# Fitting a minibinder to a DUF4375 protein

The surface this binder covers is mostly helical and rich in acidic side chains. It runs from a helix near the target's amino terminus, across a central ridge bearing isoleucine and proline, to a patch where leucine and phenylalanine lie among carboxylates. The target is a DUF4375 domain-containing protein from Micromonosporaceae, and the binder has 68 residues.

Target sequence: MDPTLHAVWNHSIDVWLDDAFETASQGTRMLAGVQHLHNNVIPEGLAWAVETFEEVTFRRAAEGLRYFGFPDLDPFFTDLLANREDQDYINSREDEYLELFPEDEELEEAILARLSAFPDEFDNGEP

Starting binder: MSIKEEIEEKLRELEEAIDEGDFERARELVREIKELLRELEDDREGVYYMAFVTKYIRRFKRAARKAR

Co-folded model of the target and the binder:
């Protein structure tokens, strides 16, 4: 991973750990929302995430994915939230999440492109 | 051997297990890696490392799905 991307990436994790979304720069906030959801869905499962997280966590992830150019998960998250009490349904949708979420390389390339073009949108994008 | 070095070694073993189609071993490795990460999560560094590990767990889940 590019060293500048690595620093921005880790700082975005700090943002969601500290619940600092309201004070973070736009790009950092967007990345934090994506990481907060994804880094828990994959290890713990989609049904666990839907049961455990508030609706705002999904909305932040959707907003962040749109910001980086991946809007396809928007209607998917909307449908999950509308059906959040049906655990069997949510479990049945995990394979789709695994395919709809951008490939790691695609997401990293999109983040790096935005960071390079608009470093001021990220808290650790420049000094 | 540090906890991070153990995780990295298990991630290499996980890749091998996935490539060989040994999904029982791959599942055991994922469980072991998650346990090691909990030992790191008393430290913010463990959370940063979870982001890295997530890529491997996704790869495992996708491969296991296709093997059914």
């Amino acid at each position: 991973m590019d060293p500048t991307l690595h620093a921005v990436w880790n700082h975005s994790i700090d943002v969601w750990l500290d619940d600092a979304f309201e004070t973070a720069s736009q790009g950092t906030r967007m990345l934090a929302g994506v990481q907060h959801l994804h880094n828990n869905v994959i290890p713990e499962g989609l049904a666990w995430a839907v049961e455990t997280f508030e609706e705002v966590t999904f909305r932040r992830a959707a907003e962040g994915l749109r910001y980086f150019g991946f809007p396809d998960l928007d209607p998917f998250f909307t449908d999950l939230l509308a059906n959040r009490e049906d655990q069997d349904y949510i479990n049945s949708r995990e394979d789709e999440y695994l395919e709809l979420f951008p490939e790691d390389e695609e997401l990293e390339e999109a983040i790096l492109a935005r960071l390079s073009a608009f470093p001021d949108e990220f808290d650790n994008g420049e000094p | 051997m540090s906890i991070k070095e153990e995780i990295e070694e298990k991630l290499r073993e996980l890749e091998e297990a996935i490539d060989e189609g040994d999904f029982e071993r791959a599942r055991e490795l994922v469980r072991e890696i998650k346990e090691l990460l909990r030992e790191l999560e008393d430290d913010r560094e463990g959370v940063y490392y979870m982001a890295f590990v997530t890529k491997y767990i996704r790869r495992f889940k996708r491969a296991a799905r296709k093997a059914r």

All structures here are computed, and every effect comes from a model's assessment of the interface, not from measurement. Each variant is built on and compared with the reference, the best design up to that point. Mutations are always in the binder, whose third helix makes most of the contacts.

## The central ridge and its flanks

What follows from mutating lysine 34 to asparagine, tyrosine 48 to phenylalanine, alanine 51 to glutamate and lysine 61 to isoleucine? The variant is a far poorer predicted binder, with no reliable placement on the target. In the reference, Lys34 and Lys61 hydrogen-bond to the target's backbone at Pro43 and Ile42, Lys61 pairs with target Glu94, and Tyr48 hydrogen-bonds to target Asp14. Losing these polar groups may matter, as may putting an acid at position 51, facing an acidic target.

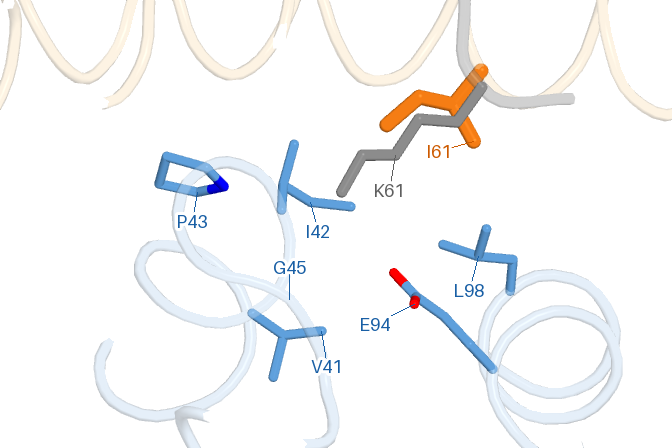
Lysine 61 to isoleucine near target Ile42, Pro43 and Glu94, with the old side chain gray, the new one orange and target residues blue. These views use one predicted model apiece and draw its polar contacts as dashes; some don't hold up in repeat predictions, and the text doesn't count them.

How does the binder fare with lysine 34 to arginine, arginine 44 to glutamate, methionine 50 to isoleucine and arginine 58 to alanine? The calculation strongly disfavors it and settles on no clear pose. Arg44 forms salt bridges with target Asp14 and Asp18, which glutamate would probably repel. Alanine also lacks the reach of Arg58, which lies against target Ile42 and Phe101 and pairs with Asp104.

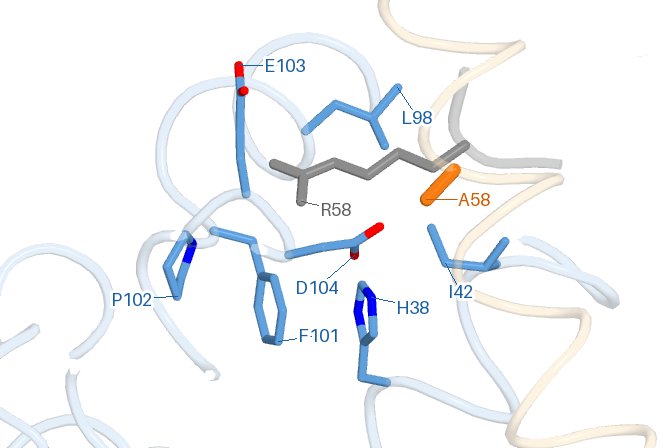
Arginine 58 to alanine, with target Ile42, Leu98, Phe101 and Asp104.

What about just methionine 50 to isoleucine and lysine 61 to tryptophan? Binding is predicted to weaken greatly, and the docking is uncertain. Flexible Met50 rests on target Pro43, where a branched side chain may fit less well. Tryptophan cannot reproduce the salt bridge from Lys61 to target Glu94. Either mutation could be responsible.

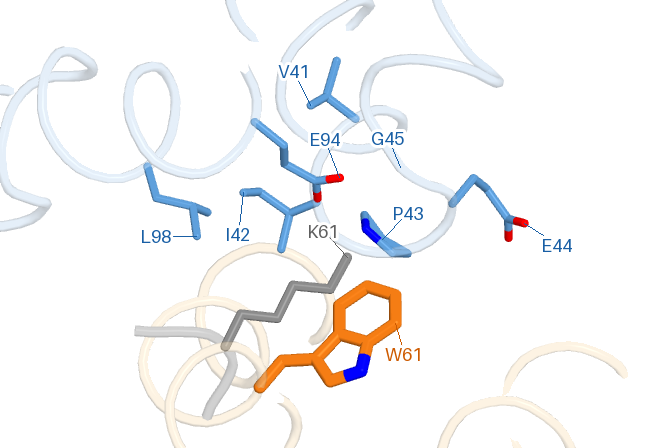
Lysine 61 to tryptophan, overlaid on the reference pose near target Ile42 and Glu94.

Suppose we mutate arginine 44 to asparagine, threonine 54 to glutamate, isoleucine 57 to tyrosine and arginine 58 to tryptophan? This variant is predicted to bind much more weakly and cannot be positioned with confidence. The binder's Thr54, Ile57 and Arg58 all surround target Ile42. A charge and two large rings may overcrowd that nonpolar spot, while Asn44 gives up the charge that suits the target's aspartates.

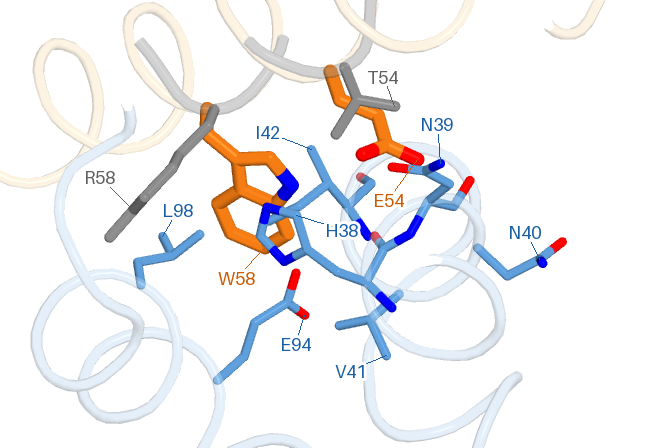
Arginine 58 to tryptophan and threonine 54 to glutamate, overlaid on the reference pose near target His38, Asn39 and Ile42.

What is the effect of lysine 55 to proline with arginine 58 to phenylalanine? The variant is a better predicted binder and becomes the reference. Arg58 hydrogen-bonds to the target's backbone at Leu98, Phe101 and Pro102, whereas Phe58 nestles among the target's His38, Ile42, Leu98 and Phe101. Pro55 only grazes target Asp104, and the salt bridges from positions 55 and 58, to target Glu108 and Asp104, disappear. The binder's Ala51 and Thr54 gain contact with target Ile13 and Asn39, respectively. Burying a ring in a largely nonpolar pocket plausibly outweighs the losses, though the proline may contribute too.

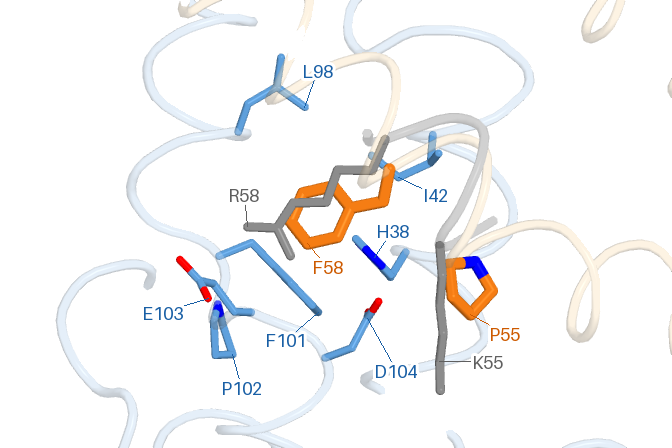
Arginine 58 to phenylalanine and lysine 55 to proline, with target His38, Ile42, Leu98, Phe101 and Asp104.

What do aspartate 43 to threonine and methionine 50 to lysine do? Predicted binding is essentially unchanged, so the reference stays. Binder position 43 has no lasting target contact either way. Lys50 keeps the contact with target Pro43 and adds a hydrogen bond to Asn40 and a salt bridge to Glu44. Such bonds may gain little because they replace bonds to water.

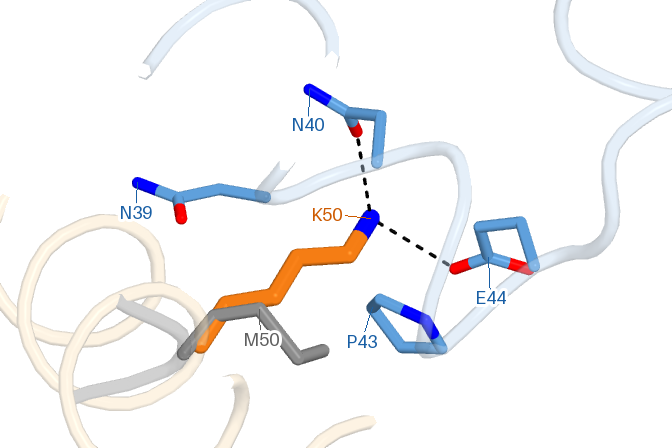
Methionine 50 to lysine, with target Asn40, Pro43 and Glu44.

## The amino-terminal helix and the acidic far end

What happens with valine 47 to isoleucine and alanine 51 to proline? The calculation disfavors the pair heavily. Contacts do not explain this: Ile47 still meets target Trp16 and Leu17, and Pro51 touches Ile13 and Asn39. A proline here, one turn from Pro55, might strain the binder's helix.

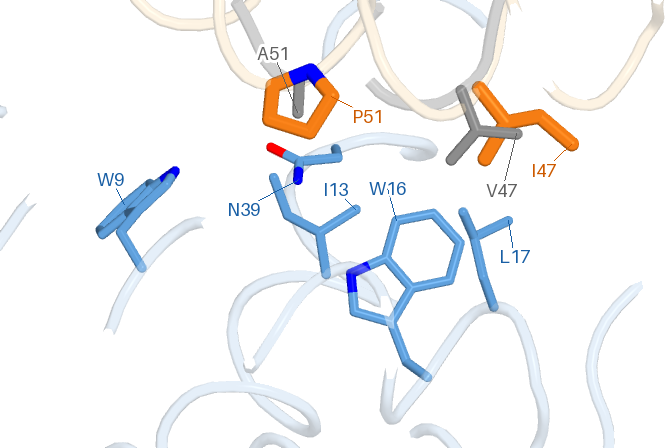
Valine 47 to isoleucine and alanine 51 to proline, with target Ile13, Trp16, Leu17 and Asn39.

Consider arginine 44 to asparagine, valine 47 to lysine, arginine 62 to asparagine and arginine 65 to isoleucine: what results? A much poorer predicted binder emerges, with no dependable pose. The arginines pair with target acids at both ends of the site: Arg44 with Asp14 and Asp18, Arg62 with Glu103, and Arg65 with Glu99. The variant removes those charges and puts one where Val47 meets the target's nonpolar Trp16 and Leu17. The individual costs cannot be separated.

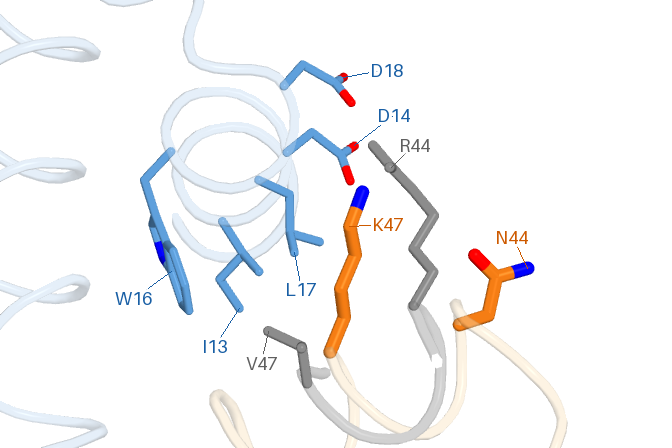
Valine 47 to lysine and arginine 44 to asparagine, overlaid on the reference pose near target Asp14, Trp16, Leu17 and Asp18.

How do arginine 38 to glutamate and tyrosine 48 to asparagine compare with the reference? They are predicted to weaken binding sharply. The Tyr48 ring lies against target Asn10 and Ile13, while the shorter asparagine only brushes Ile13. That lost packing is a likely cause. Binder position 38 makes no persistent contact, but reversing its charge could still hurt against an acidic surface.

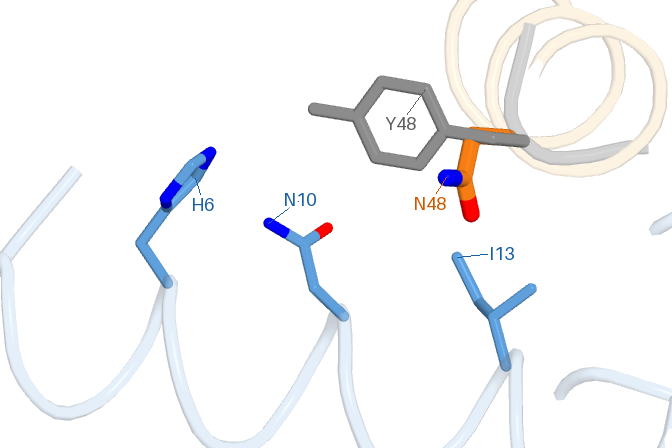
Tyrosine 48 to asparagine, with target Asn10 and Ile13.

What comes of phenylalanine 23 to tyrosine, lysine 34 to arginine, phenylalanine 58 to arginine and alanine 64 to valine? The variant is predicted to bind more weakly. Arg58 recovers its hydrogen bonds to the target's backbone but loses the ring's packing against target His38 and Leu98. Arg34 trades a backbone hydrogen bond at target Pro43 for a salt bridge to Glu44, and binder positions 23 and 64 stay out of contact. The result fits a preference for phenylalanine at 58 without isolating it.

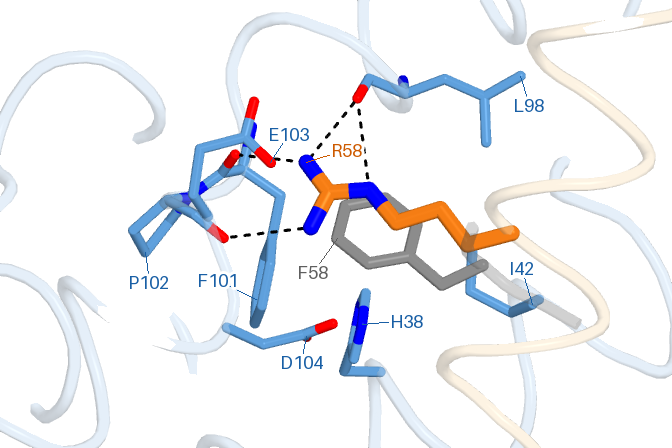
Phenylalanine 58 to arginine, with target His38, Ile42, Leu98, Phe101 and Pro102.

Now take glycine 46 to glutamine, methionine 50 to lysine, arginine 62 to lysine and arginine 65 to methionine: what changes? The calculation favors this variant, and it becomes the reference. Met65 lies along target Asp95, Leu98 and Glu99, as the arginine does, but without its polar bonds. Lys62 keeps the salt bridge to target Glu103, and Lys50 again reaches target Asn40 and Glu44. Gln46 has no steady partner on the target, although replacing glycine may stabilize the helix. Since Lys50 brings no gain when paired with Thr43, the benefit may come from the other mutations or the combination.

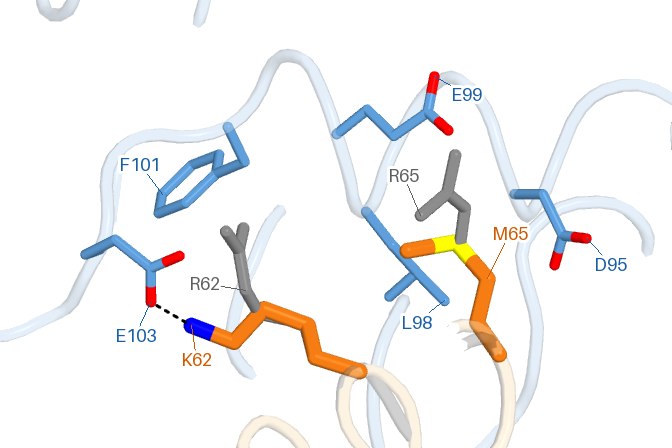
Arginine 65 to methionine and arginine 62 to lysine, with target Asp95, Leu98, Glu99 and Glu103.

## The pocket beside target Phe101

What is predicted for arginine 44 to phenylalanine, isoleucine 57 to valine, phenylalanine 58 to tyrosine and arginine 59 to asparagine? The variant is a far poorer predicted binder, and its position on the target is unresolved. Phe44 cannot form salt bridges, Val57 offers less surface to target Ile42 and Pro43, and Tyr58 brings a hydroxyl to the pocket. Arg59 only skims target Asp104. With so much altered, tyrosine itself is not ruled out.

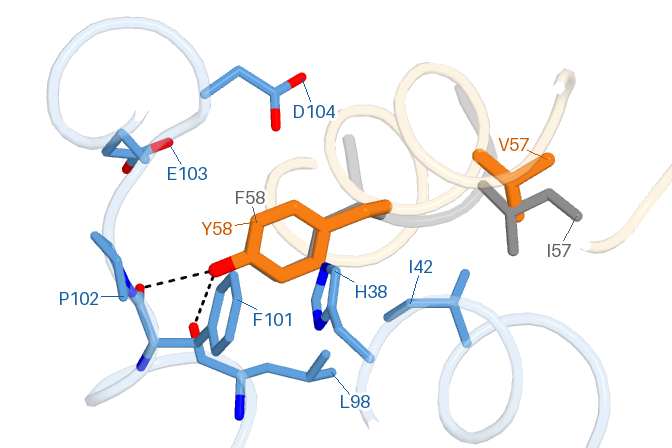
Phenylalanine 58 to tyrosine and isoleucine 57 to valine, with target His38, Ile42, Leu98 and Phe101.

And for valine 47 to isoleucine, alanine 51 to serine, phenylalanine 58 to leucine and lysine 62 to isoleucine? Binding is predicted to weaken greatly, with no trustworthy arrangement found. Leucine may fill the pocket less fully than Phe58, and Ile62 cannot pair with target Glu103. Both variants carrying Ile47 fare badly, but both also alter Ala51, so the cause remains open.

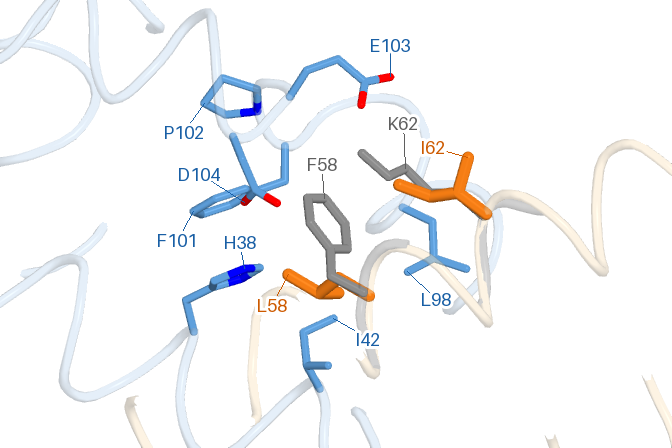
Phenylalanine 58 to leucine and lysine 62 to isoleucine, overlaid on the reference pose near target Ile42, Leu98, Phe101 and Glu103.

## The edges of the site

What do lysine 34 to arginine and tyrosine 56 to serine do together? They are strongly disfavored by the calculation, which leaves the binding mode uncertain. Lys34 hydrogen-bonds to the backbone of target Pro43, something arginine could also do. Tyr56 has no regular contact with the target, so any cost of shrinking it would probably be indirect, perhaps through the binder's fold.

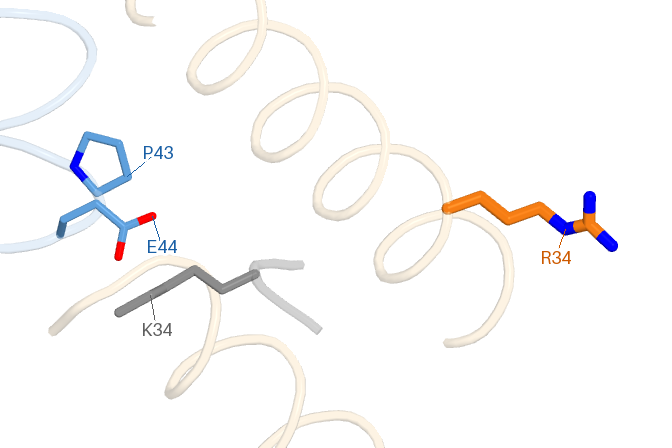
Lysine 34 to arginine, overlaid on the reference pose beside target Pro43 and Glu44.

What if lysine 34 to arginine comes with phenylalanine 23 to tyrosine instead? The variant is predicted to bind about as tightly as the reference, which is retained. Arg34 keeps the hydrogen bond to target Pro43 and leans on target Glu44, which also gains a salt bridge from binder Arg38. Tyr23 stays off the interface. Arginine thus seems acceptable at 34, pointing to Ser56 as the previous variant's likelier problem.

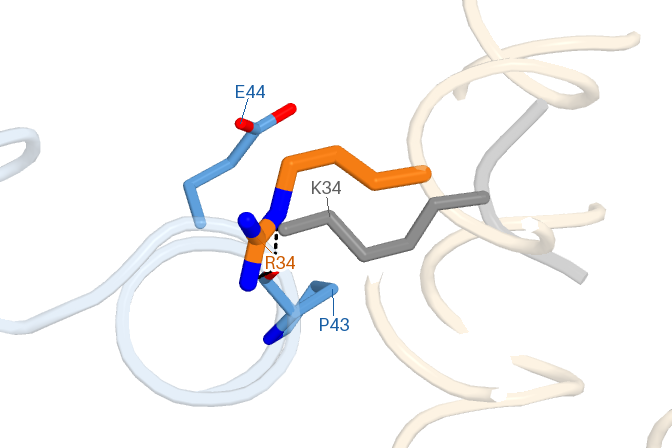
Lysine 34 to arginine, with target Pro43 and Glu44.

How does the design respond to lysine 34 to glutamate and arginine 44 to lysine? It is a poorer predicted binder. Glu34 cannot donate the hydrogen bond to target Pro43 and hardly reaches it. Lys44 keeps target Leu17 and Asp18 but loses Asp14, perhaps because its amine spans less than arginine's broad guanidinium group. Either loss could account for the decline.

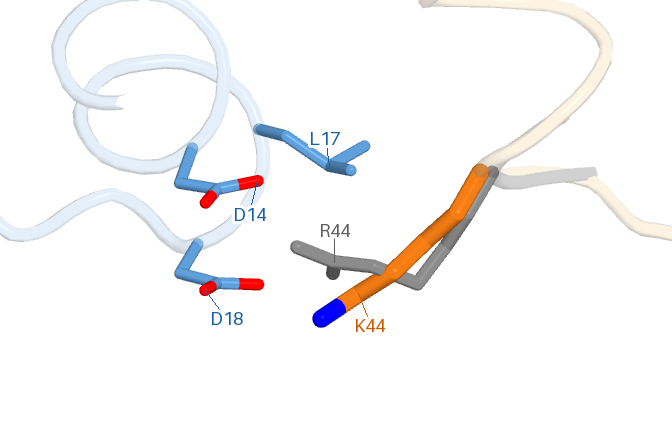
Arginine 44 to lysine, with target Asp14, Leu17 and Asp18.

What is the outcome of lysine 62 to proline and methionine 65 to isoleucine? The variant is predicted to bind far more weakly, and no convincing complex forms. Proline removes the charge that pairs with target Glu103 and may bend the helix. Isoleucine may lack methionine's reach across target Asp95, Leu98 and Glu99.

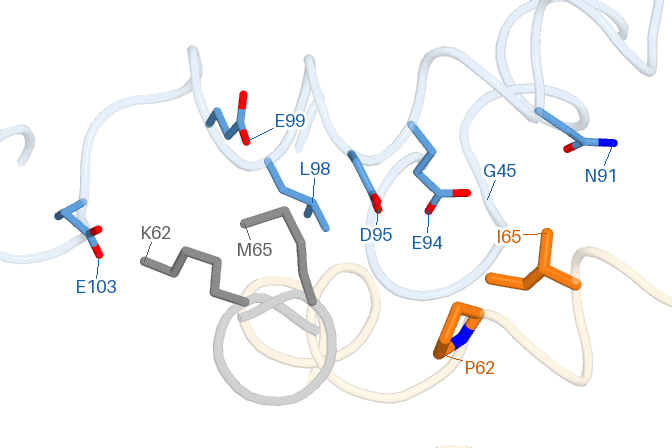
Methionine 65 to isoleucine and lysine 62 to proline, overlaid on the reference pose near target Asp95, Leu98, Glu99 and Glu103.

## The whole interface

The best design carries glycine 46 to glutamine, methionine 50 to lysine, lysine 55 to proline, arginine 58 to phenylalanine, arginine 62 to lysine and arginine 65 to methionine. It is a far better predicted binder than the start, and its interface is modelled with confidence.

Final binder: MSIKEEIEEKLRELEEAIDEGDFERARELVREIKELLRELEDDREQVYYKAFVTPYIFRFKKAAMKAR

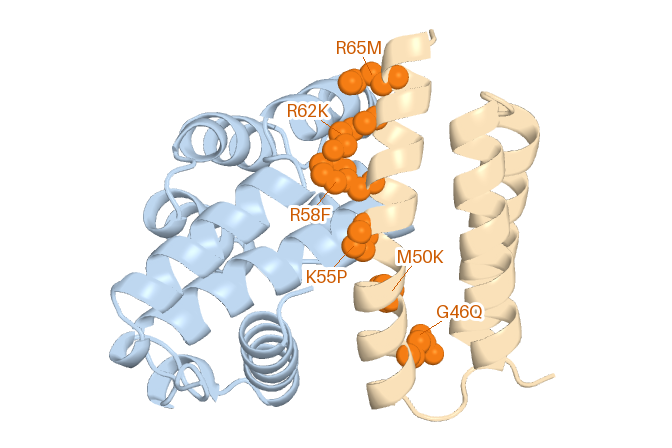
The final complex, with the target pale blue, the binder pale orange and side chains that differ from the start as orange spheres.

The predictions favor a nonpolar contact strip bordered by positive charges. At its center, binder Phe58 fills the pocket formed by target His38, Ile42, Leu98 and Phe101, while Thr54 and Ile57 cover target Ile42. Val47 and the Tyr48 ring cover the target's Ile13, Trp16 and Leu17, with a small alanine at binder position 51. Flexible Met65 lies over target Leu98.

Around this strip, the favored design has Arg44 facing target Asp14 and Asp18, Lys61 facing Glu94, and Lys62 facing Glu103. Binder position 34 accepts lysine or arginine as a donor to the target's backbone, and position 50 accepts methionine or lysine against target Pro43.

The calculations argue against adding acids near this surface, removing the charges at binder positions 44, 61 and 62, and shrinking Tyr48 or Tyr56. Proline is accepted at 55 but appears in strongly disfavored variants at 51 and 62. Because every variant combines mutations, these preferences are better supported as a pattern than at any single position.